# Mutating a minibinder against UPF0178 protein U473_02870

The target is UPF0178 protein U473_02870 from Bacillota, or possibly one domain of it. Its site is largely helical, and the binder is a helical minibinder of 69 residues.

Target sequence: MKILVDADAMPVKKEIVNVAKEFHLPVIMFADTSHLIDDGYSKVITVDKGRDSVDMKLVQYVKANDIVITQDYGVATMVLAKQAFAMHPNGFLFQADNLDQLLFERYLSQKSRRAGIKTSGPKKRSKGANHLFEFEFRKLVQRVYFMIK

Starting binder: QSTVDALIRIGLRTARYGQPHATAEEVAGFLRDFPRRRIFRAFLPPEDLARFQRVLRELAEEVERRARQ

The predicted pose of the binder on its target:
């Protein structure tokens, strides 16, 4: 069981590491070469922008019962297909029933933008979102940690 | 069971339940577009990728056929 992080623009890196240290779990942070991560705990895998995506490299490392922190719905889909867990930095768990709606809404939004129809951009991250994530992430880690013992 | 079987199930469920009142065109478009994303090409063996794309394309064609009736 390990924690895999799409570290590009990840707002909750500190919270991930706090919980991971509590349970002595390995953390792997995936970032492109334009980012520098050094928290003294995490393993960092750097990906060249011109060759691979962070998403592609991250998914390569996913095994069953791993926990992935990602904002990317395609990554979350692959993670679930590999019998692992995916959590958004806003503190919600990707599940089969919420993923169906999210994938289709994403597709329609992308189609609207290609046709020149303006859509709402991402909403501003709410106050307290990092605390909510840490709380929900700790609950998930506890559940998975004791499930596989 | 297999990764590709799970992906096919996700694609089919999303097309059926992902947006109530979606038009046949929107559903068929999703079914054709979803398995073409780069992440699936990167990680699926060629035979699994081909099956994933074929199953969803055949369903898109069925959705379009039913909409013409």
């Amino acid at each position: 069981m390990k924690i895999l992080v799409d570290a590009d623009a990840m707002p909750v890196k500190k919270e991930i590491v706090n919980v991971a240290k509590e349970f002595h779990l390995p953390v792997i942070m995936f970032a492109d070469t334009s980012h520098l991560i050094d928290d003294g705990y995490s393993k960092v895998i750097t990906v060249d922008k011109g060759r691979d995506s962070v998403d592609m490299k991250l998914v390569q490392y996913v095994k069953a019962n791993d926990i992935v922190i990602t904002q990317d719905y395609g990554v979350a889909t692959m993670v679930l297909a590999k019998q692992a867990f995916a959590m958004h930095p806003n503190g919600f768990l990707f599940q089969a029933d919420n993923l169906d709606q999210l994938l289709f809404e994403r597709y329609l939004s992308q189609k609207s933008r290609r046709a020149g129809i303006k859509t709402s951009g991402p909403k501003k991250r709410s106050k307290g979102a990092n605390h909510l994530f840490e709380f929900e992430f700790r609950k998930l880690v506890q559940r998975v940690y004791f499930m596989i013992k | 069971q297999s990764t590709v079987d799970a992906l096919i199930r996700i694609g089919l469920r999303t097309a059926r339940y992902g947006q109530p009142h979606a038009t046949a065109e929107e559903v068929a478009g999703f079914l054709r577009d979803f398995p073409r994303r780069r992440i699936f090409r990167a990680f699926l063996p060629p035979e699994d990728l081909a099956r994933f794309q074929r199953v969803l394309r055949e369903l898109a064609e069925e959705v379009e056929r039913r909409a013409r009736q």

The target site includes nonpolar patches around Met56, Val59, Met78 and Ala81, and around Leu103, Phe104 and Tyr107, with charged residues nearby. All structures and binding effects here are predicted, not measured. Each round mutates the best design so far and is judged against it.

## Round 1

Phenylalanine in place of Leu7, with leucine in place of Phe43, is predicted to lower affinity. In the starting binder, Leu7 in helix 1 and Phe43 in helix 3 both rest against the target's Met78. The variant cannot be placed reliably, so its contacts are unknown, and it is dropped.

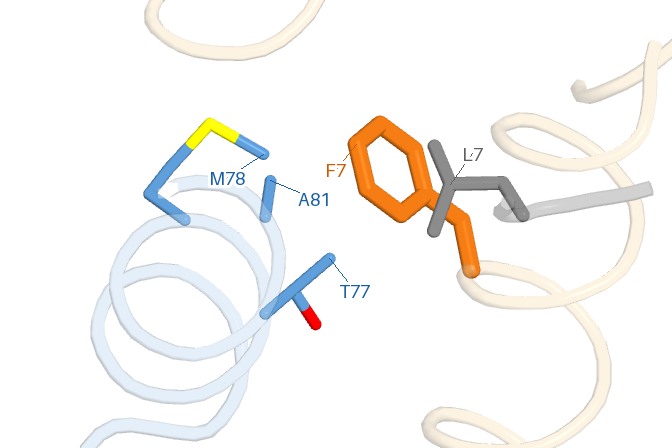
Phenylalanine (orange) in place of Leu7 (gray), with target residues Thr77, Met78 and Ala81 in blue. Each close-up shows one of several predicted models, with close polar atoms joined by dashes; only those that persist from model to model count as bonds in the text.

## Round 2

Isoleucine in place of Thr3 is expected to leave affinity about the same. Threonine only grazes the target's Met78, Ala81 and Lys82, whereas isoleucine settles against Lys82. Elsewhere, the binder's Phe30 loses a backbone hydrogen bond to the target's Tyr107, perhaps offsetting that gain. The starting design stays.

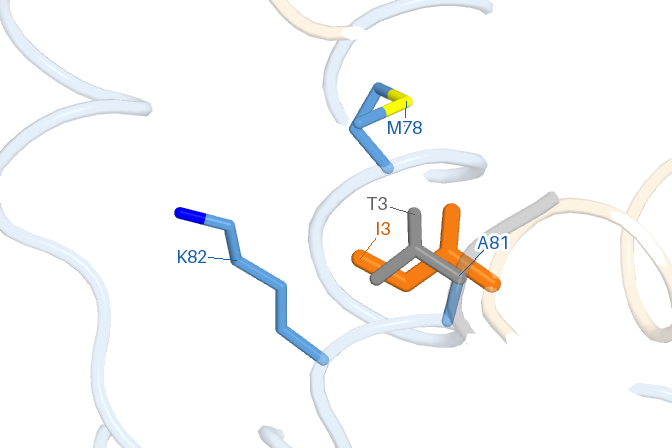
Isoleucine in place of Thr3, beside the target's Met78, Ala81 and Lys82.

## Round 3

Valine in place of Ala6 appears to improve predicted binding greatly. Both touch the target's Ala81, but the larger valine may seat helix 1 differently. The binder's Thr3 gains Ala81, Ile10 trades the target's Thr77 for Leu99 and Asp100, and Leu7 loses contact with Met78 and Ala81. Val6 is carried forward.

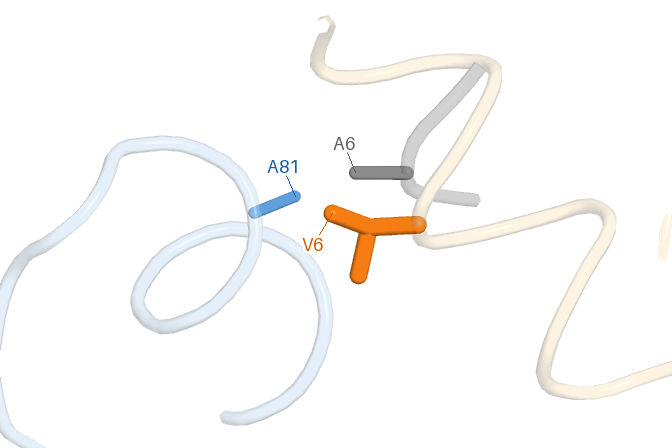
Valine in place of Ala6, beside the target's Ala81.

## Round 4

Tyrosine in place of Phe43 is strongly detrimental to modelled binding. The ring keeps the target's Val59 and Gln60 but leaves Met56, and the binder's Ile10 loses Leu99, Asp100 and Leu103 while regaining Thr77. The added hydroxyl finds no hydrogen bond to the target, a possible cost beside nonpolar residues. Phe43 stays.

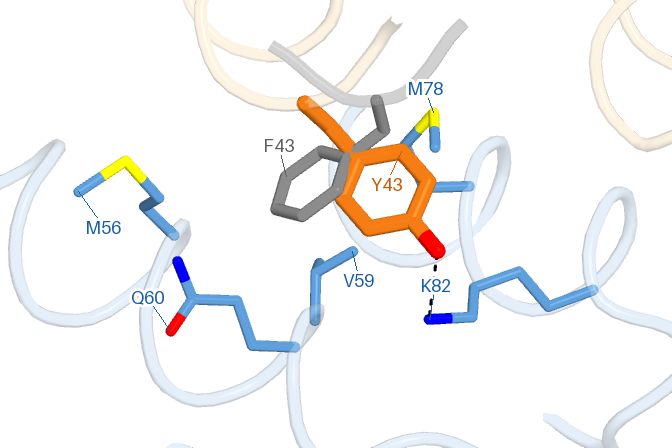
Tyrosine in place of Phe43, with the target's Met56, Val59, Gln60, Met78 and Lys82.

## Round 5

Introducing lysine in place of Pro20 and tyrosine in place of Phe43 raises predicted affinity. This time Tyr43 lies against the target's Val59 and Met78 and hydrogen-bonds to Lys82, giving its hydroxyl a partner.

Only Lys20 distinguishes this variant from the last, yet neither residue at position 20 steadily touches the target. Removing proline may relax the end of helix 1, though the contacts cannot show this. Both mutations are kept.

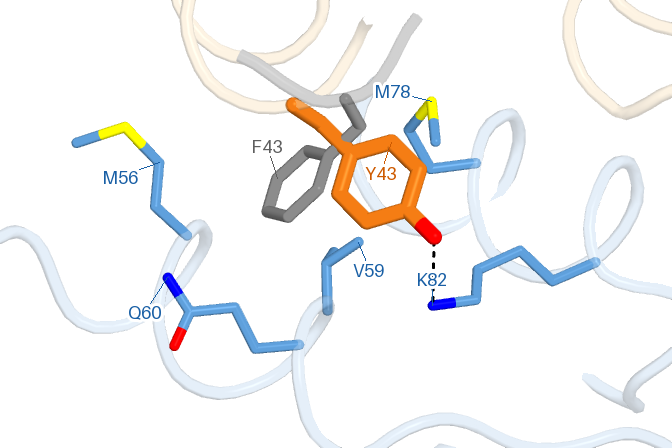
Tyrosine in place of Phe43, near the target's Met56, Val59, Gln60, Met78 and Lys82.

## Round 6

Histidine in place of Tyr17, with leucine in place of Tyr43, is expected to lower affinity. His17, in helix 1, still meets the target's Asp100, Gln101 and Phe104 but loses the hydrogen bond to Glu105. Leu43 keeps nonpolar contacts but cannot hydrogen-bond to the target's Lys82. Either loss could matter, and both tyrosines stay.

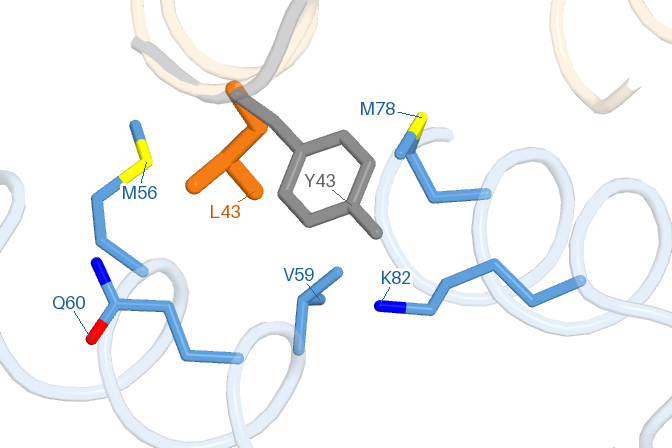
Leucine in place of Tyr43, with the target's Met56, Val59, Gln60, Met78 and Lys82.

## Round 7

Leucine in place of Ile10, with lysine in place of the loop residue Ala22, appears to impair predicted binding. Leu10 adds the target's Leu103 to Thr77 and Leu99. Lys22 keeps the target's Phe104, reaches Leu108 and forms a salt bridge with Glu105. The binder's Thr14 loses Leu103, but these mostly richer contacts do not explain the decline. Neither mutation is kept.

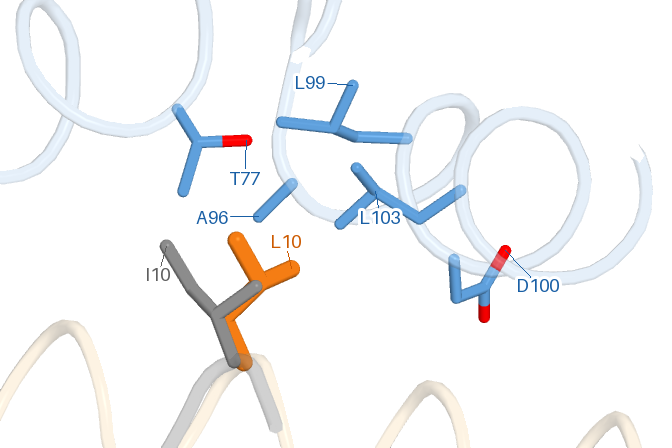
Leucine in place of Ile10, with the target's Thr77, Ala96, Leu99, Asp100 and Leu103.

## Round 8

Arginine in place of Leu7, with methionine in place of Arg37, is predicted to be very detrimental. Leu7 sits against the target's Thr77, Met78 and Ala81, while Arg37, in a loop, only brushes the target. No dependable bound structure emerges. A charge on that largely nonpolar patch is a plausible cause, though untested alone. The pair is dropped.

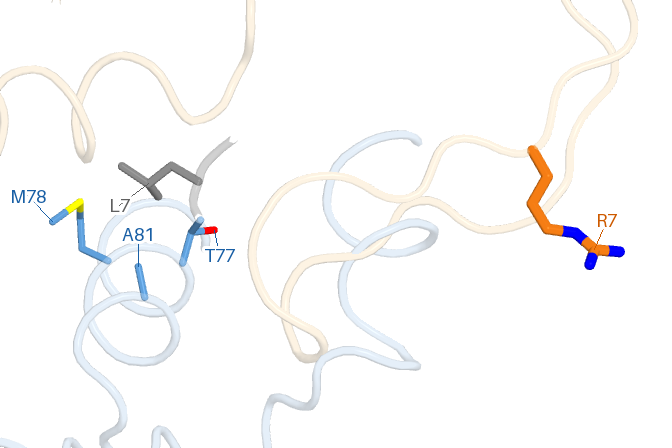
Arginine in place of Leu7, laid onto the earlier design's pose, with the target's Thr77, Met78 and Ala81.

## Round 9

Introducing isoleucine in place of Thr3 and arginine in place of Leu12 raises computed affinity. Position 3 shifts from the target's Ala81 to Lys82, whose long carbon chain can suit isoleucine. The binder's Phe30 gains the target's Leu103, while Leu7 loses Ala81.

Neither residue at position 12 makes lasting target contact. Ile3 alone was neutral in an earlier design, so the gain may come from Arg12, the combination or the changed background. Both are carried forward.

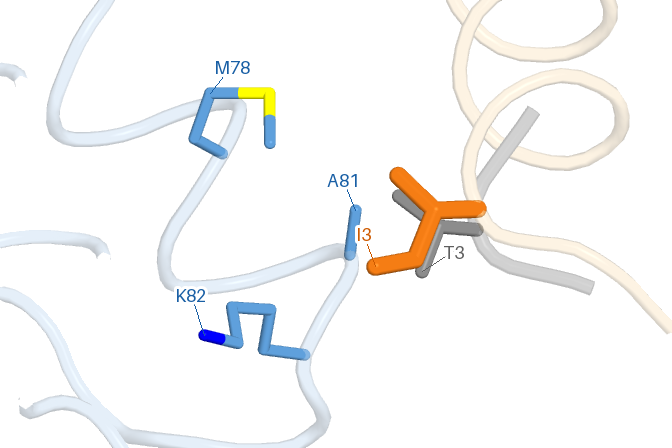
Isoleucine in place of Thr3, near the target's Met78, Ala81 and Lys82.

## Round 10

Alanine in place of Val6, with glycine in place of Ala42, is expected to leave affinity essentially intact. Ala6 still touches the target's Ala81, and the binder's Leu7 regains it. Gly42, in helix 3, nearly loses the target's Met56. Valine's earlier advantage may therefore depend on its surroundings, or Gly42 may mask its loss. The best design so far stands.

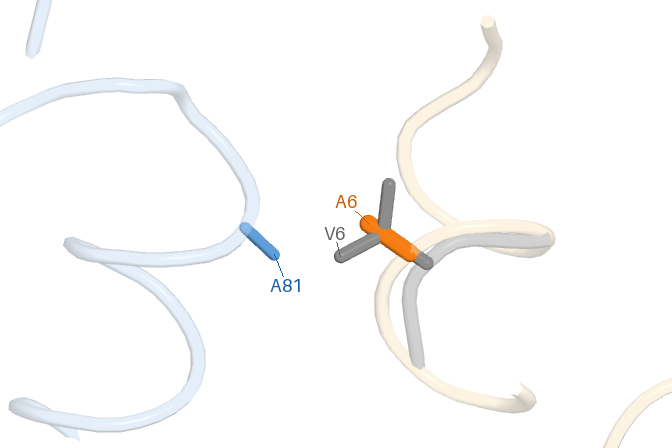
Alanine in place of Val6, beside the target's Ala81.

## Round 11

Lysine in place of Arg38, with isoleucine in place of Phe40, appears to impair modelled binding. Lys38 does not maintain arginine's salt bridge to the target's Asp55. Phe40 covers the target's Thr77 and Met78, whereas the smaller isoleucine scarcely reaches Met78. Helix 3 thus loses both a charge pair and nonpolar contact, and either could be responsible. Both mutations are dropped.

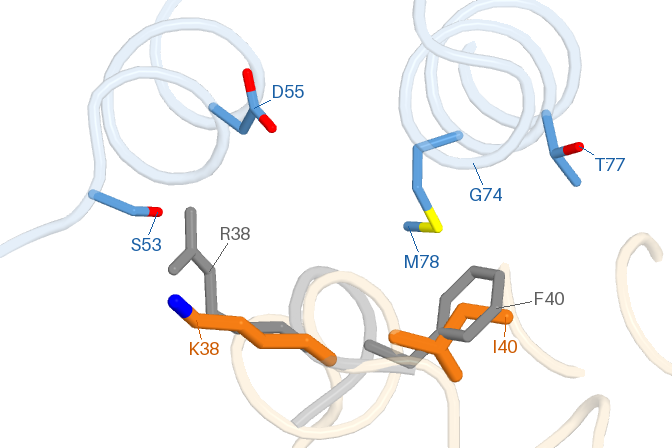
Isoleucine in place of Phe40 and lysine in place of Arg38, with the target's Ser53, Asp55, Gly74, Thr77 and Met78.

## Round 12

Glycine in place of Ala22 appears inconsequential for predicted binding. Without the methyl group, this loop position only skims the target's Phe104, suggesting that the small contact contributes little. Ala22 stays.

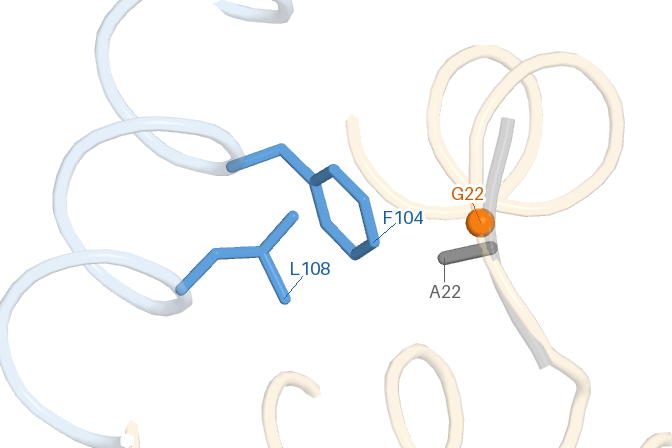
Glycine in place of Ala22, with the target's Phe104 and Leu108.

## Round 13

Introducing tryptophan in place of Tyr17 sharply lowers predicted affinity. The larger ring touches the target's Asp100, Gln101, Phe104 and Glu105, but the hydrogen bond to Glu105 disappears. The binder's Thr14 and Phe30 also lose the target's Leu103. Histidine lost the same bond, suggesting that tyrosine's hydroxyl and reach matter more than having a ring. Tyr17 stays.

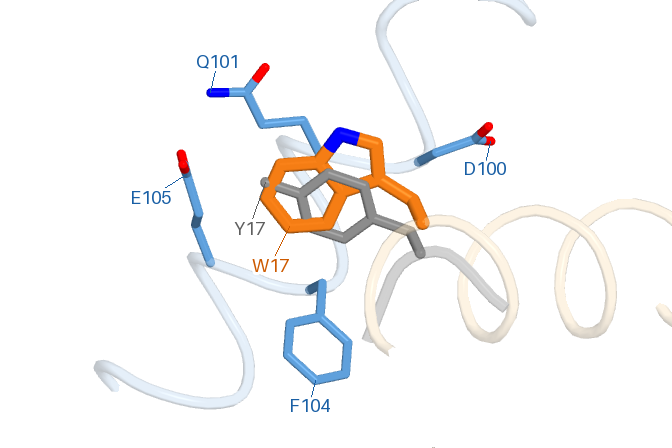
Tryptophan in place of Tyr17, with the target's Asp100, Gln101, Phe104 and Glu105.

## Round 14

Glycine in place of Ala42, with tyrosine in place of the binder's Leu59, is expected to leave affinity much as it is. Gly42 again gives up most contact with the target's Met56, and position 59, in helix 4, has no steady target contact either way. Two neutral pairings suggest that Ala42's methyl is dispensable. Neither mutation is adopted.

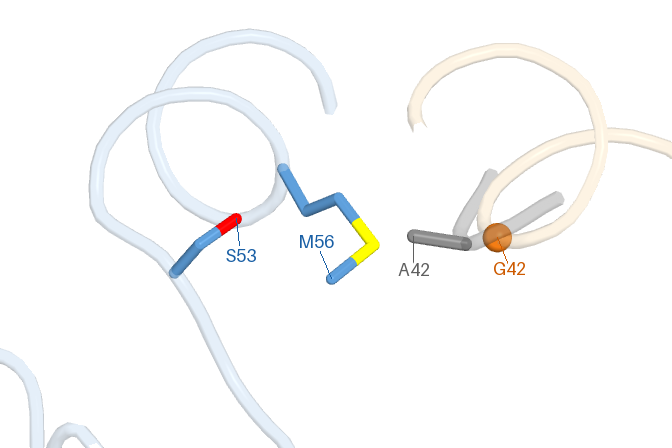
Glycine in place of Ala42, with the target's Ser53 and Met56.

## Round 15

Threonine in place of Ala22, with isoleucine in place of Tyr43, appears to impair computed binding severely. Thr22 keeps the target's Phe104. Ile43 meets the target's Met56, Val59 and Met78 but loses Gln60 and the hydrogen bond to Lys82. The binder's Arg38 loses its salt bridge to Asp55, although Glu26 gains one to the target's Lys111. Disruption along helix 3 is a plausible cause, and the pair is dropped.

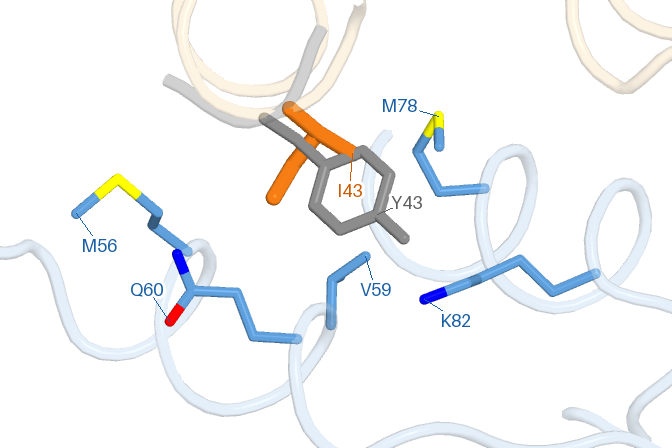
Isoleucine in place of Tyr43, with the target's Met56, Val59, Gln60, Met78 and Lys82.

## Round 16

Tyrosine in place of Arg13 is detrimental to predicted binding. From helix 1, arginine hydrogen-bonds to the backbone of the target's Ala96, while tyrosine merely brushes Asp100. The binder's Arg38 also loses its salt bridge. A long, flexible hydrogen-bond donor seems better suited to reaching this target loop, and Arg13 stays.

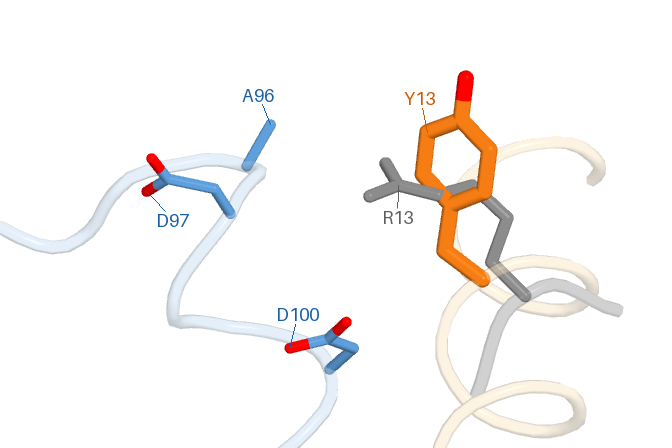
Tyrosine in place of Arg13, with the target's Ala96, Asp97 and Asp100.

## Round 17

Introducing lysine in place of Gly29 lowers modelled affinity. Glycine, in helix 2, lightly touches the target's Tyr107, whereas lysine lies against the target's Lys111. Bringing two positive charges together may be unfavorable, and the neighboring Phe30 loses the target's Leu103. Gly29 stays.

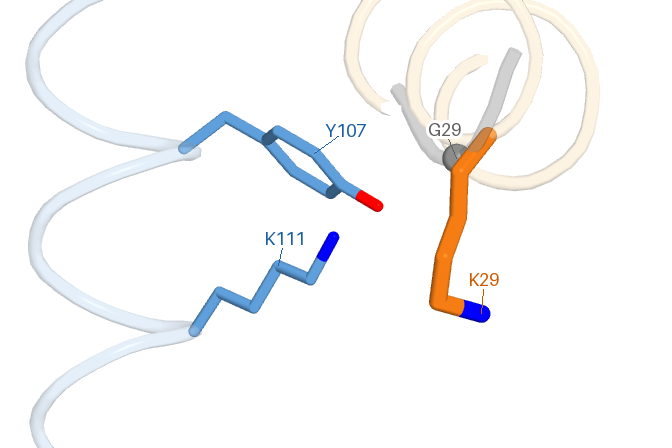
Lysine in place of Gly29, with the target's Tyr107 and Lys111.

## Round 18

Leucine in place of Arg37, with phenylalanine in place of Ile39, is expected to lower affinity greatly. Position 37 loses its faint contact with the target's Gly74 and Gln110. Phe39 keeps the target's Asp55, Val59 and Met78 but trades Gly74 for Val75, and the binder's Tyr43 loses its hydrogen bond to Lys82. The ring may crowd helix 3, though Leu37 could also contribute. Both are dropped.

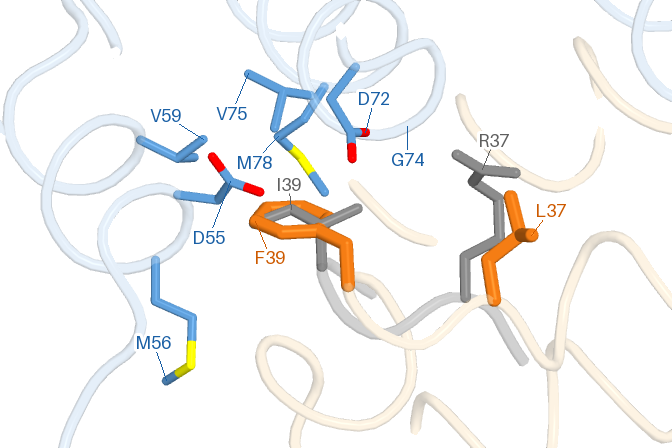
Phenylalanine in place of Ile39 and leucine in place of Arg37, with the target's Asp55, Met56, Val59, Asp72, Gly74, Val75 and Met78.

## The final design and what the target favors

The overall best is the round 9 design, carrying Ile3, Val6, Arg12, Lys20 and Tyr43. It is predicted to bind far better than the start, with a confidently modelled interface.

Final binder: QSIVDVLIRIGRRTARYGQKHATAEEVAGFLRDFPRRRIFRAYLPPEDLARFQRVLRELAEEVERRARQ

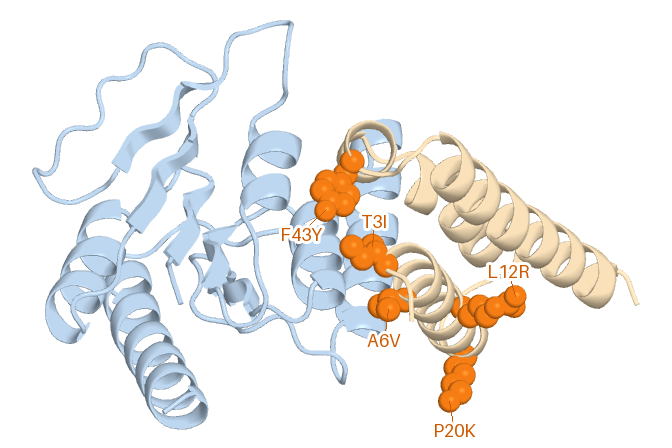
The final complex, with the target pale blue, the binder pale orange and side chains that differ from the start as orange spheres.

The predictions favor nonpolar coverage of two target patches. The binder's Ile3, Val6, Leu7, Ile10, Ile39 and Phe40 cover the region from Val59 to Thr77, Met78, Ala81 and Lys82. Its Thr14, Val27, Phe30 and Phe34 meet the patch around the target's Leu103, Phe104 and Tyr107, though these four were never mutated.

Favored polar contacts join binder to target through Tyr17 to Glu105, Arg13 to the Ala96 backbone, Arg38 to Asp55 and Tyr43 to Lys82. Tyr43 is favored only in designs that also carry Lys20. Positions 22 and 42 appear to tolerate glycine.

The predictions argue against tryptophan at 17, tyrosine at 13 and lysine at 29. More tentatively, since these came in pairs, they disfavor charge or extra bulk at 7, a ring at 39, a smaller residue at 40 and aliphatic residues at 43. Overall, they favor a close fit with satisfied polar groups over simply adding contacts.